Scientist: The target is an anti-anti-sigma factor from Streptomyces: MRAHRLTLNVLSSSAQCAVIRVGGELDHGGERLFLDTVGSCVDSGHRYVVLDLTTLTFCDSRGLNCLFAVRWLLRRQGGELLLAAVGRRVTYLLEQTGSTDVIAMYRSVREALEHVPEPLRARWPPGAVPDAARPSRPDR

The starting design is a 68-residue minibinder: MLTFQEKFDVLYAFMDVMAEKGISEKEEVEARGREYVGDYTPEERAQLLQHFAAFLDEYIILLRRRLQ

A model of the two together, with the target as the first chain:
Amino acid sequence: MRAHRLTLNVLSSSAQCAVIRVGGELDHGGERLFLDTVGSCVDSGHRYVVLDLTTLTFCDSRGLNCLFAVRWLLRRQGGELLLAAVGRRVTYLLEQTGSTDVIAMYRSVREALEHVPEPLRARWPPGAVPDAARPSRPDR
Amino acid sequence: MLTFQEKFDVLYAFMDVMAEKGISEKEEVEARGREYVGDYTPEERAQLLQHFAAFLDEYIILLRRRLQ
């Protein structure tokens, strides 16, 4: 049986910051893939990881443990774990455990990136051309 | 009673010590965890050790990855 109920896609990255979309179910079955993926980001020099949770449909207590473990790893490197677009089910789990006082959560990836030092931010949206490189357009 | 945040602060500090010392074998980490919280009251020690047990496996995976 495949353990592909969890998906992890790097949407954007810079030298020290990665934005990763987490999709599906974060539980015991996805634990190793999740921890290895974030561990590899840290090994590559990423100190800030924004998790886009828009497509995360399930998280249980094992999934929550994974979030705290990678948060510890990132903070040990002088960085931070930032959660973006946390759905109602995951928010409820965090509230029931008192975790909302511990882990940084934001409404959107853009809002989360505002808490990463500006020179270190991954580009957002992914593949966006900086405004200075685009001709001005008439208002439509 | 210790808050959730206070228990995590202790766990994080403990895991930082394990990482610094290069200790990642589960039984040894558990034994050192019991020693680490020895100055707390008996009730607080029970809370901290329960918290450690709930979260430790994930931290050990990351510790071992870093120590390979």

All structures and binding outcomes here are computed predictions, not measurements.

Would the binder variant p.Leu62Gly bind better or worse than its parent, the starting design?

Colleague: Far worse, by prediction. In the parent, Leu62 on helix 3 rests against the target's Leu35, Ala69, Val70 and Leu73. With glycine, no reliable bound arrangement emerges. Removing the side chain probably leaves that hydrophobic patch uncovered, and glycine may also loosen the helix.

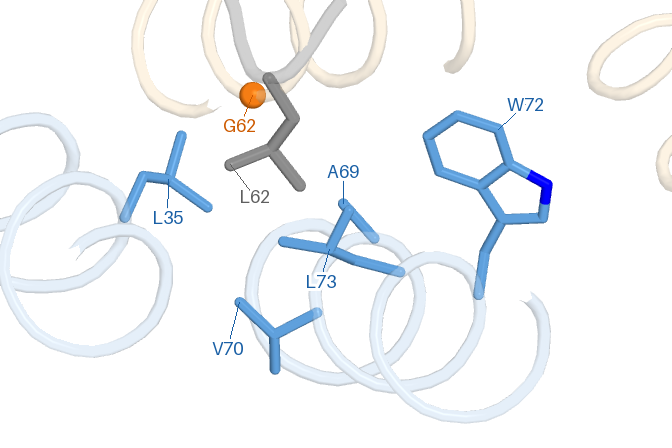
The p.Leu62Gly variant is overlaid on the parent's pose, with the old side chain gray, the new residue orange, and target Leu35, Ala69, Val70 and Leu73 blue. The close-ups each come from a single predicted structure, whose polar contacts are dashed; only those that persist from model to model count as bonds in the text.

Scientist: Give me a call on p.Asp16Ile: keep, cut, or indifferent?

Colleague: Cut; predicted binding worsens sharply. Asp16, on binder helix 1, hydrogen-bonds to target Trp72 and forms a salt bridge with target Arg76. Isoleucine can do neither, which may be why the variant cannot be placed on the target with confidence.

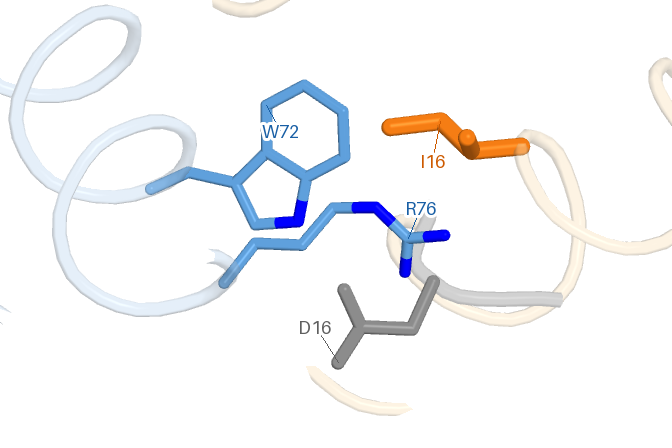
The p.Asp16Ile variant is shown in the parent's pose beside target Trp72 and Arg76.

Scientist: Does p.Tyr59Val outperform the parent at binding?

Colleague: No, it is predicted to underperform badly. The binder's Tyr59, on helix 3, lies against target Ala69 and Trp72, whereas the valine variant has no dependable docking. A short, branched side chain probably cannot cover the surface that the ring reaches.

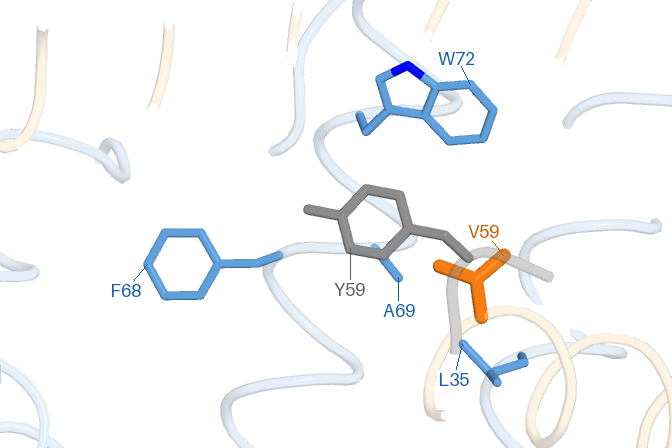
The p.Tyr59Val variant is superimposed on the parent near target Leu35, Phe68, Ala69 and Trp72.

Scientist: Characterise the effect of p.Leu62Phe on binding.

Colleague: Strongly unfavourable: modelled binding suffers, and the binder's placement becomes uncertain. Phenylalanine is hydrophobic too, but its rigid ring may not fit where leucine nestles among target Leu35, Ala69, Val70 and Leu73. Taken with glycine, it suggests that this site is selective about size and shape.

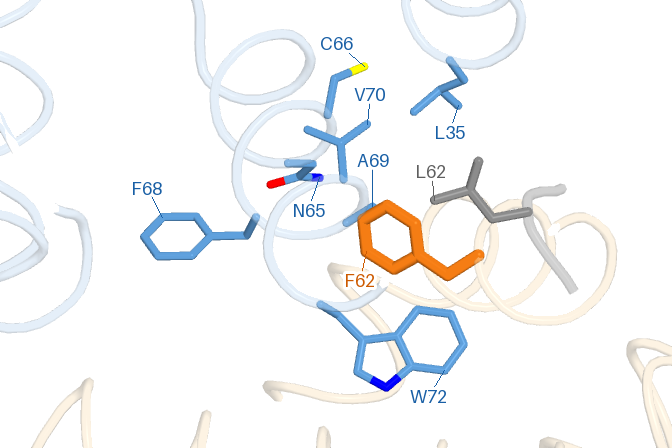
The p.Leu62Phe variant is set in the parent's pose among target Leu35, Ala69, Val70 and Trp72.

Scientist: Would p.Met15Trp bind better or worse than the parent?

Colleague: Much worse, according to the prediction. Met15 on binder helix 1 leans on target Trp72, and the tryptophan variant yields no convincing complex. A flexible methionine can presumably mould itself to the target's ring where a bulky indole cannot.

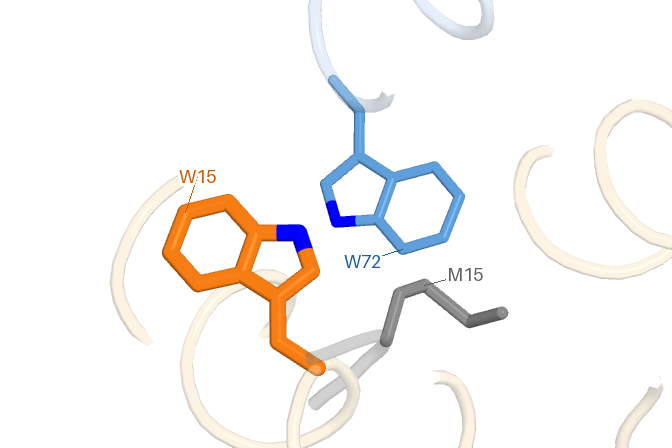
The p.Met15Trp variant is overlaid on the parent beside target Trp72.

Scientist: What is your call on p.Phe4Gln: keep, cut, or indifferent?

Colleague: Keep; predicted binding improves greatly, and this becomes the parent. Phe4 on binder helix 1 touched target Phe68 and the loop residues Thr97, Gly98 and Ser99. Glutamine stays against Thr97 and Gly98 while hydrogen-bonding to the Thr97 backbone and to Ser99, so an amide seems to suit this polar loop. Elsewhere, binder Phe8 gains contact with target Val102, and binder Leu62 trades target Val70 for Trp72.

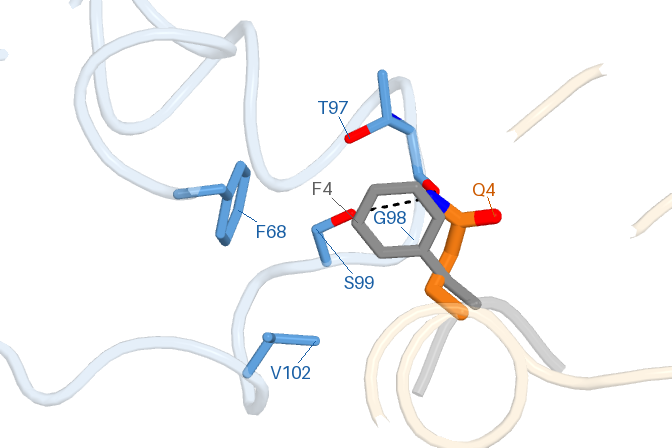
The p.Phe4Gln mutation appears with target Phe68, Thr97, Gly98 and Ser99.

Scientist: Does p.Tyr12Arg with p.Phe55Trp outperform this parent?

Colleague: No, the pair is expected to underperform severely. In the parent, Tyr12 on helix 1 hydrogen-bonds to the target's Arg71 and Phe68 backbone and lies against its Arg71 and Trp72. Binder Phe55, on helix 3, contacts target Asn65 and Phe68. The variant has no trustworthy bound structure. Arginine might repel target Arg71 and tryptophan might crowd its site, but their effects cannot be separated.

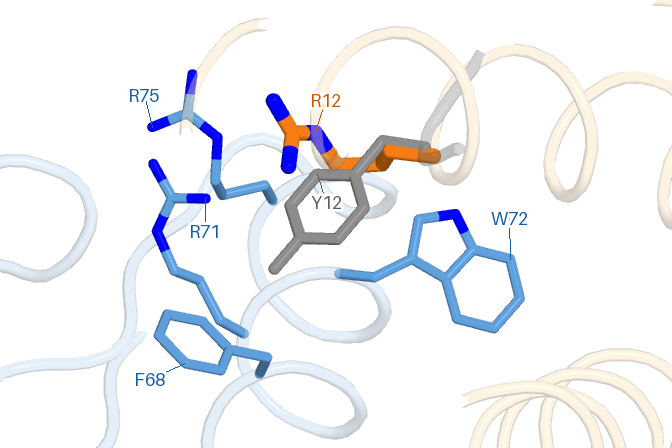
The p.Tyr12Arg mutation is shown in the parent's pose with target Phe68, Arg71, Trp72 and Arg75.

Scientist: Characterise the effect of p.Ile61Glu together with p.Arg65Glu.

Colleague: Very unfavourable: computed binding suffers, and no clear binding mode remains. On the parent's helix 3, Ile61 touches target Arg32 and Leu35. Binder Arg65 forms salt bridges with target Asp36 and Asp43, and also meets the target's Gly39 and hydrogen-bonds to its Ser40. Reversing that charge likely repels the aspartates, although losing the isoleucine could contribute.

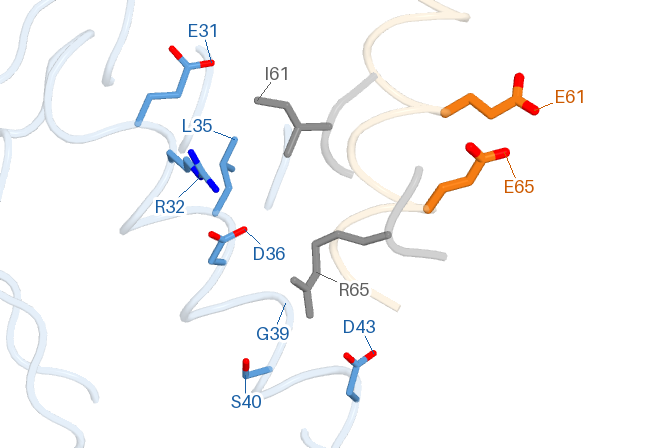
The p.Ile61Glu and p.Arg65Glu mutations appear with target Arg32, Leu35, Asp36, Ser40 and Asp43.

Scientist: Would p.Phe8Met bind better or worse than the parent?

Colleague: Far worse, as modelled. Phe8 on binder helix 1 spans target Phe68 and Val102, while methionine reaches only Phe68. Binder Gln4 also loses its hydrogen bond to the target's Thr97 backbone, so the ring may both fill this space and steady its neighbour.

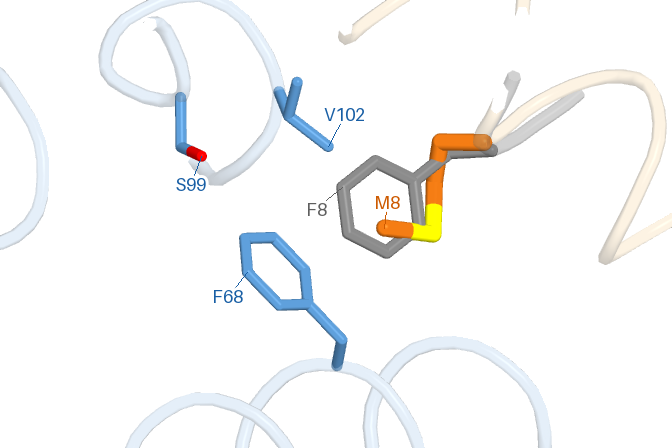
The p.Phe8Met mutation is drawn beside target Phe68, Ser99 and Val102.

Scientist: Keep, cut, or indifferent on p.Tyr12Phe?

Colleague: Cut; predicted binding drops steeply. Without its hydroxyl, the binder's ring loses the hydrogen bonds to target Arg71 and the Phe68 backbone, and rests only on target Trp72. Binder Gln4 also stops packing against target Thr97. The polar tip appears to supply much of tyrosine's value here.

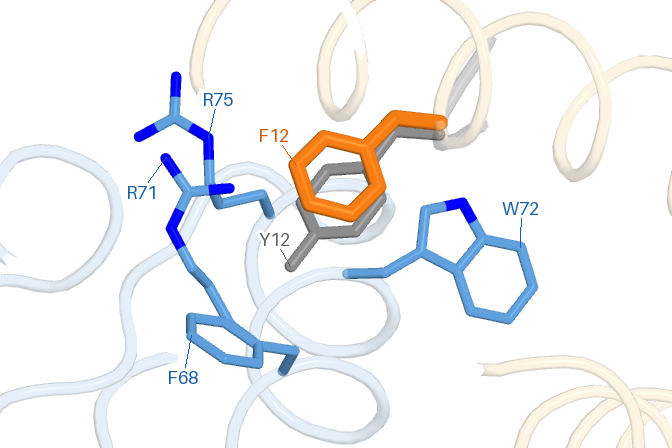
The p.Tyr12Phe mutation appears with target Phe68, Arg71, Trp72 and Arg75.

Scientist: Does p.Asp16Tyr with p.Glu58Lys outperform the parent?

Colleague: No, it is predicted to underperform by a wide margin, with no credible docked arrangement. Tyrosine removes the binder carboxylate that engaged target Trp72 and Arg76. On binder helix 3, Glu58 formed a salt bridge with target Arg62 and lay against the target's Glu31, Leu35, Asn65 and Cys66. Lysine might ease repulsion from Glu31, but would face the positive Arg62. Either mutation could be responsible.

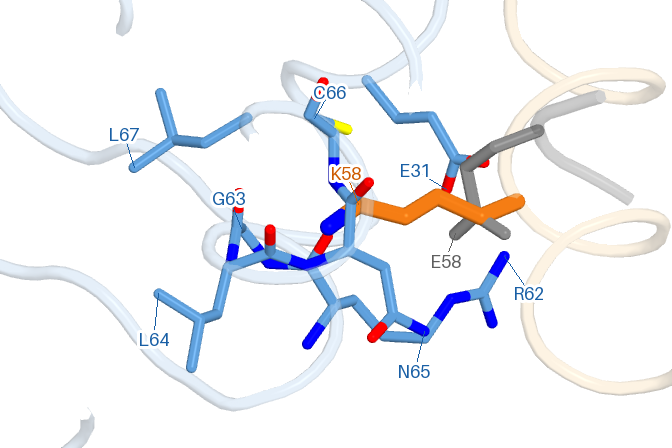
The p.Glu58Lys mutation is shown in the parent's pose near target Glu31, Arg62, Asn65 and Cys66.

Scientist: How would you characterise p.Tyr12Trp?

Colleague: Unfavourable: predicted binding suffers, though less than with phenylalanine. Tryptophan keeps contact with target Arg71 and Trp72 and reaches target Val102, but lacks tyrosine's hydrogen bonds. The broader ring seems to compensate only partly.

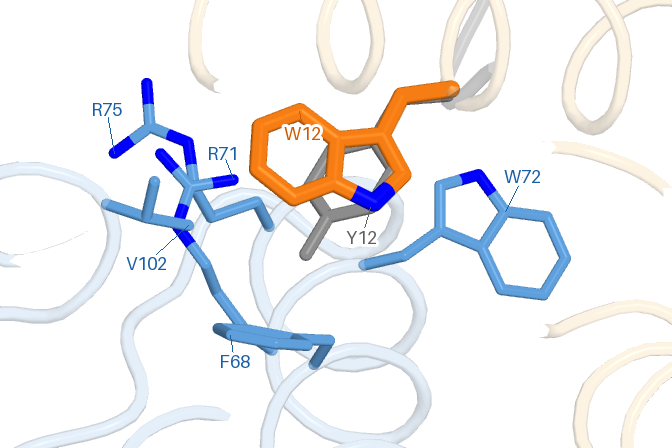
The p.Tyr12Trp mutation is drawn with target Phe68, Arg71, Trp72 and Val102.

Scientist: Would p.Gln5Glu with p.Tyr12Asp bind better or worse than the parent?

Colleague: Far better, by prediction, and both mutations pass into the new parent. Binder Asp12 replaces tyrosine's hydrogen bonds with a salt bridge to target Arg71 and a backbone hydrogen bond to target Trp72, which it still lies against. Binder position 5, also on helix 1, only grazes target Val102 before and after. The salt bridge is a plausible cause, but neither mutation is tested alone, and other contacts shift too. For example, binder Glu58 gains a hydrogen bond to target Asn65, and binder Leu62 returns from target Trp72 to Val70.

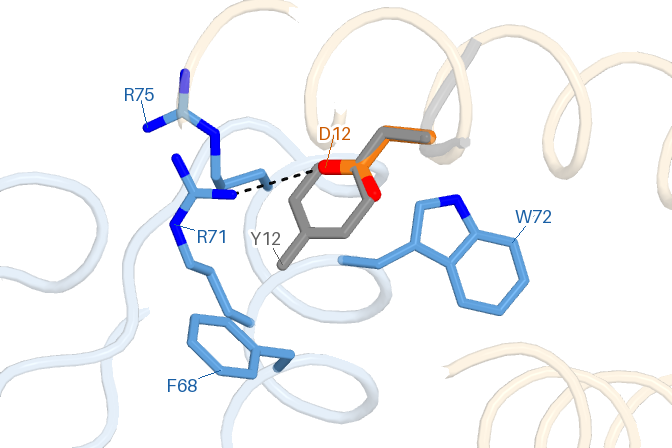
The p.Tyr12Asp mutation appears beside target Phe68, Arg71, Trp72 and Arg75.

Scientist: Give me a call on p.Phe55His: keep, cut, or indifferent?

Colleague: Keep; modelled binding improves, making this the parent. Like phenylalanine, histidine holds a ring against target Phe68, but it also hydrogen-bonds to target Asn65, while binder Glu58 gives up its own bond to that residue. A polar ring seems well matched to a site with both an aromatic and an amide neighbour.

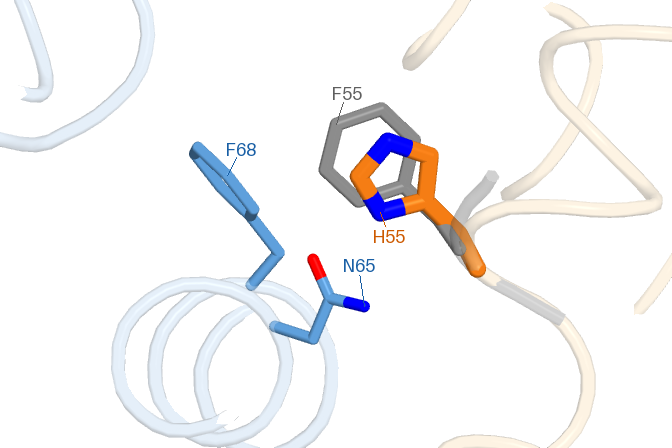
The p.Phe55His mutation is shown with target Asn65 and Phe68.

Scientist: Does p.Ile61Val outperform that parent?

Colleague: No, they are predicted to perform alike, so isoleucine stays. Valine preserves the contact with target Leu35 and also touches target Arg32. The position apparently tolerates a slightly smaller hydrophobic side chain.

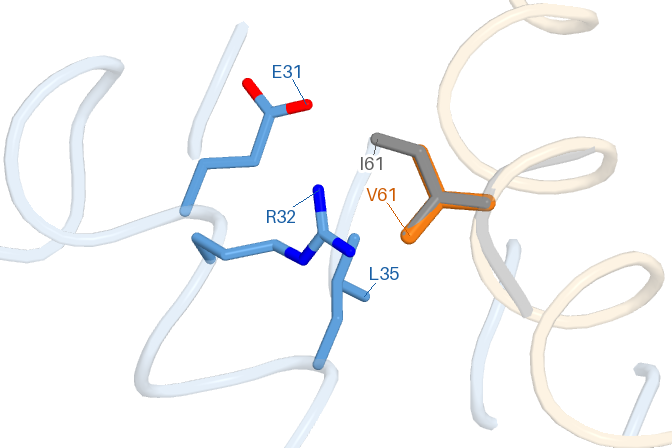
The p.Ile61Val mutation appears near target Glu31, Arg32 and Leu35.

Scientist: Characterise the effect of p.Asp12Phe.

Colleague: Highly unfavourable: computed binding suffers. Phenylalanine lies against target Trp72 and Arg75 but forfeits the salt bridge to target Arg71. This single mutation supports the idea that binder position 12 needs a polar link to Arg71 more than it needs bulk.

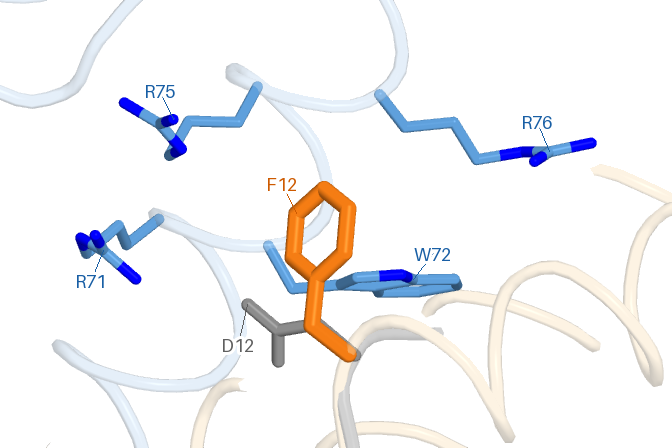
The p.Asp12Phe mutation is drawn with target Arg71, Trp72, Arg75 and Arg76.

Scientist: Would p.Asp16Glu with p.Glu20Gln bind better or worse than the parent?

Colleague: Worse, in the prediction. Binder Glu16 retains the salt bridge to target Arg76 but loses the hydrogen bond to target Trp72. Further along helix 1, binder Glu20 only brushed Arg76, and glutamine makes no consistent contact. Binder Arg66 also comes near the like-charged target Arg76, and binder Arg65 loses its hydrogen bond to the target's Gly39 backbone. The longer acid may fit less precisely, though the paired change leaves that uncertain.

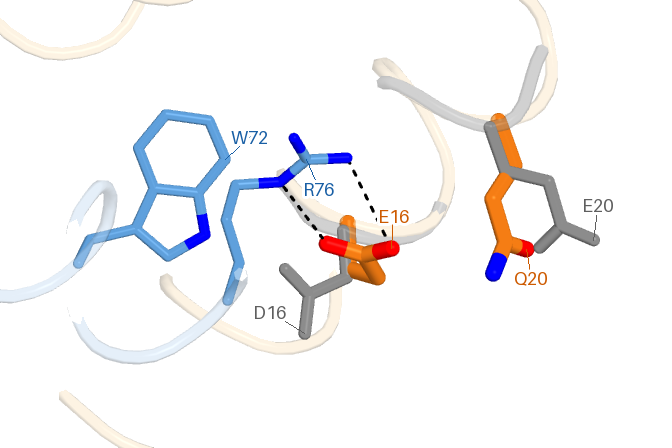
The p.Asp16Glu and p.Glu20Gln mutations appear with target Trp72 and Arg76.

Scientist: And p.Asp12Thr with p.Tyr59Phe: keep, cut, or indifferent?

Colleague: Cut; predicted binding worsens greatly. Binder Thr12 still touches target Trp72 but cannot form the salt bridge with target Arg71. Binder Phe59 keeps tyrosine's contacts with target Phe68, Ala69 and Trp72, and binder Leu63 now meets Trp72 too. The missing charge is the likelier cause, but a role for the tyrosine hydroxyl cannot be excluded.

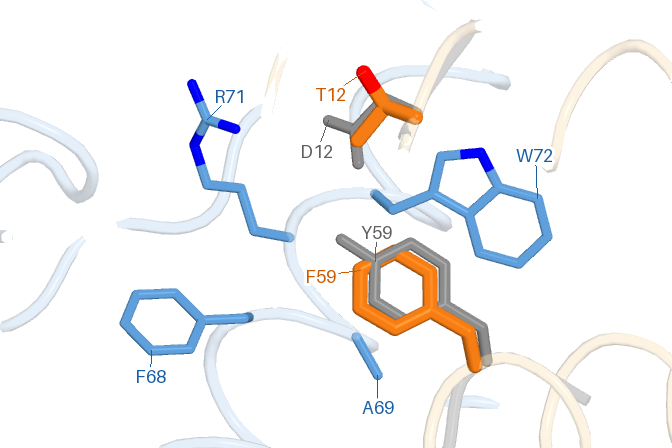
The p.Asp12Thr and p.Tyr59Phe mutations are shown with target Phe68, Ala69, Arg71 and Trp72.

Scientist: Which design ranks best overall?

Colleague: The one carrying p.Phe4Gln, p.Gln5Glu, p.Tyr12Asp and p.Phe55His. It is predicted to bind far better than the starting design, with a confidently modelled interface.

Its sequence is: MLTQEEKFDVLDAFMDVMAEKGISEKEEVEARGREYVGDYTPEERAQLLQHFAAHLDEYIILLRRRLQ

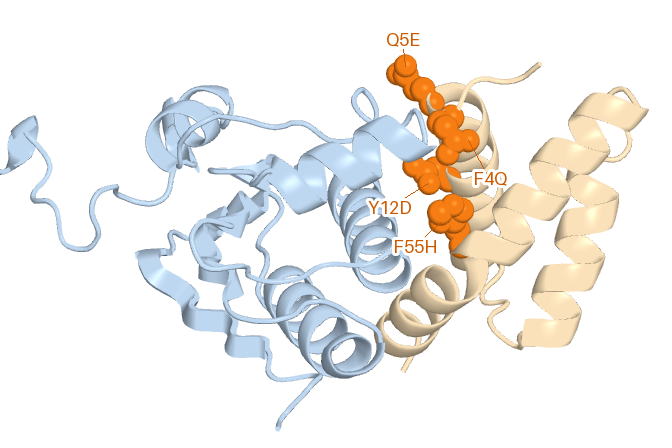
The whole final complex shows the target in pale blue and the binder in pale orange, with side chains that differ from the start as orange spheres.

Scientist: What does this target want from a binder?

Colleague: The predictions favour closely fitted hydrophobic contacts bordered by matched polar groups. On binder helix 1, that means an amide at position 4 for the target's Thr97 to Ser99 loop, phenylalanine at 8 for its Phe68 and Val102, and flexible methionine at 15 for its Trp72. Aspartates at binder positions 12 and 16 pair with target Arg71 and Arg76.

On binder helix 3, they favour a hydrogen-bonding ring at 55 for target Asn65 and Phe68, tyrosine at 59, isoleucine or valine at 61, and leucine at 62 for the patch around target Leu35 and Ala69. Binder Glu58 pairs with target Arg62, while binder Arg65 and Arg66 face the target's acidic Asp36 and Asp43 region, though none of those charges is tested alone.

They disfavour shrinking binder positions 59 or 62, putting bulky rings at 15 or 62, and replacing the ring at 8 with methionine. Variants that reverse the charge at 58 or 65 also fare poorly, as do those that trade the polar contacts at 12 or 16 for hydrophobic bulk.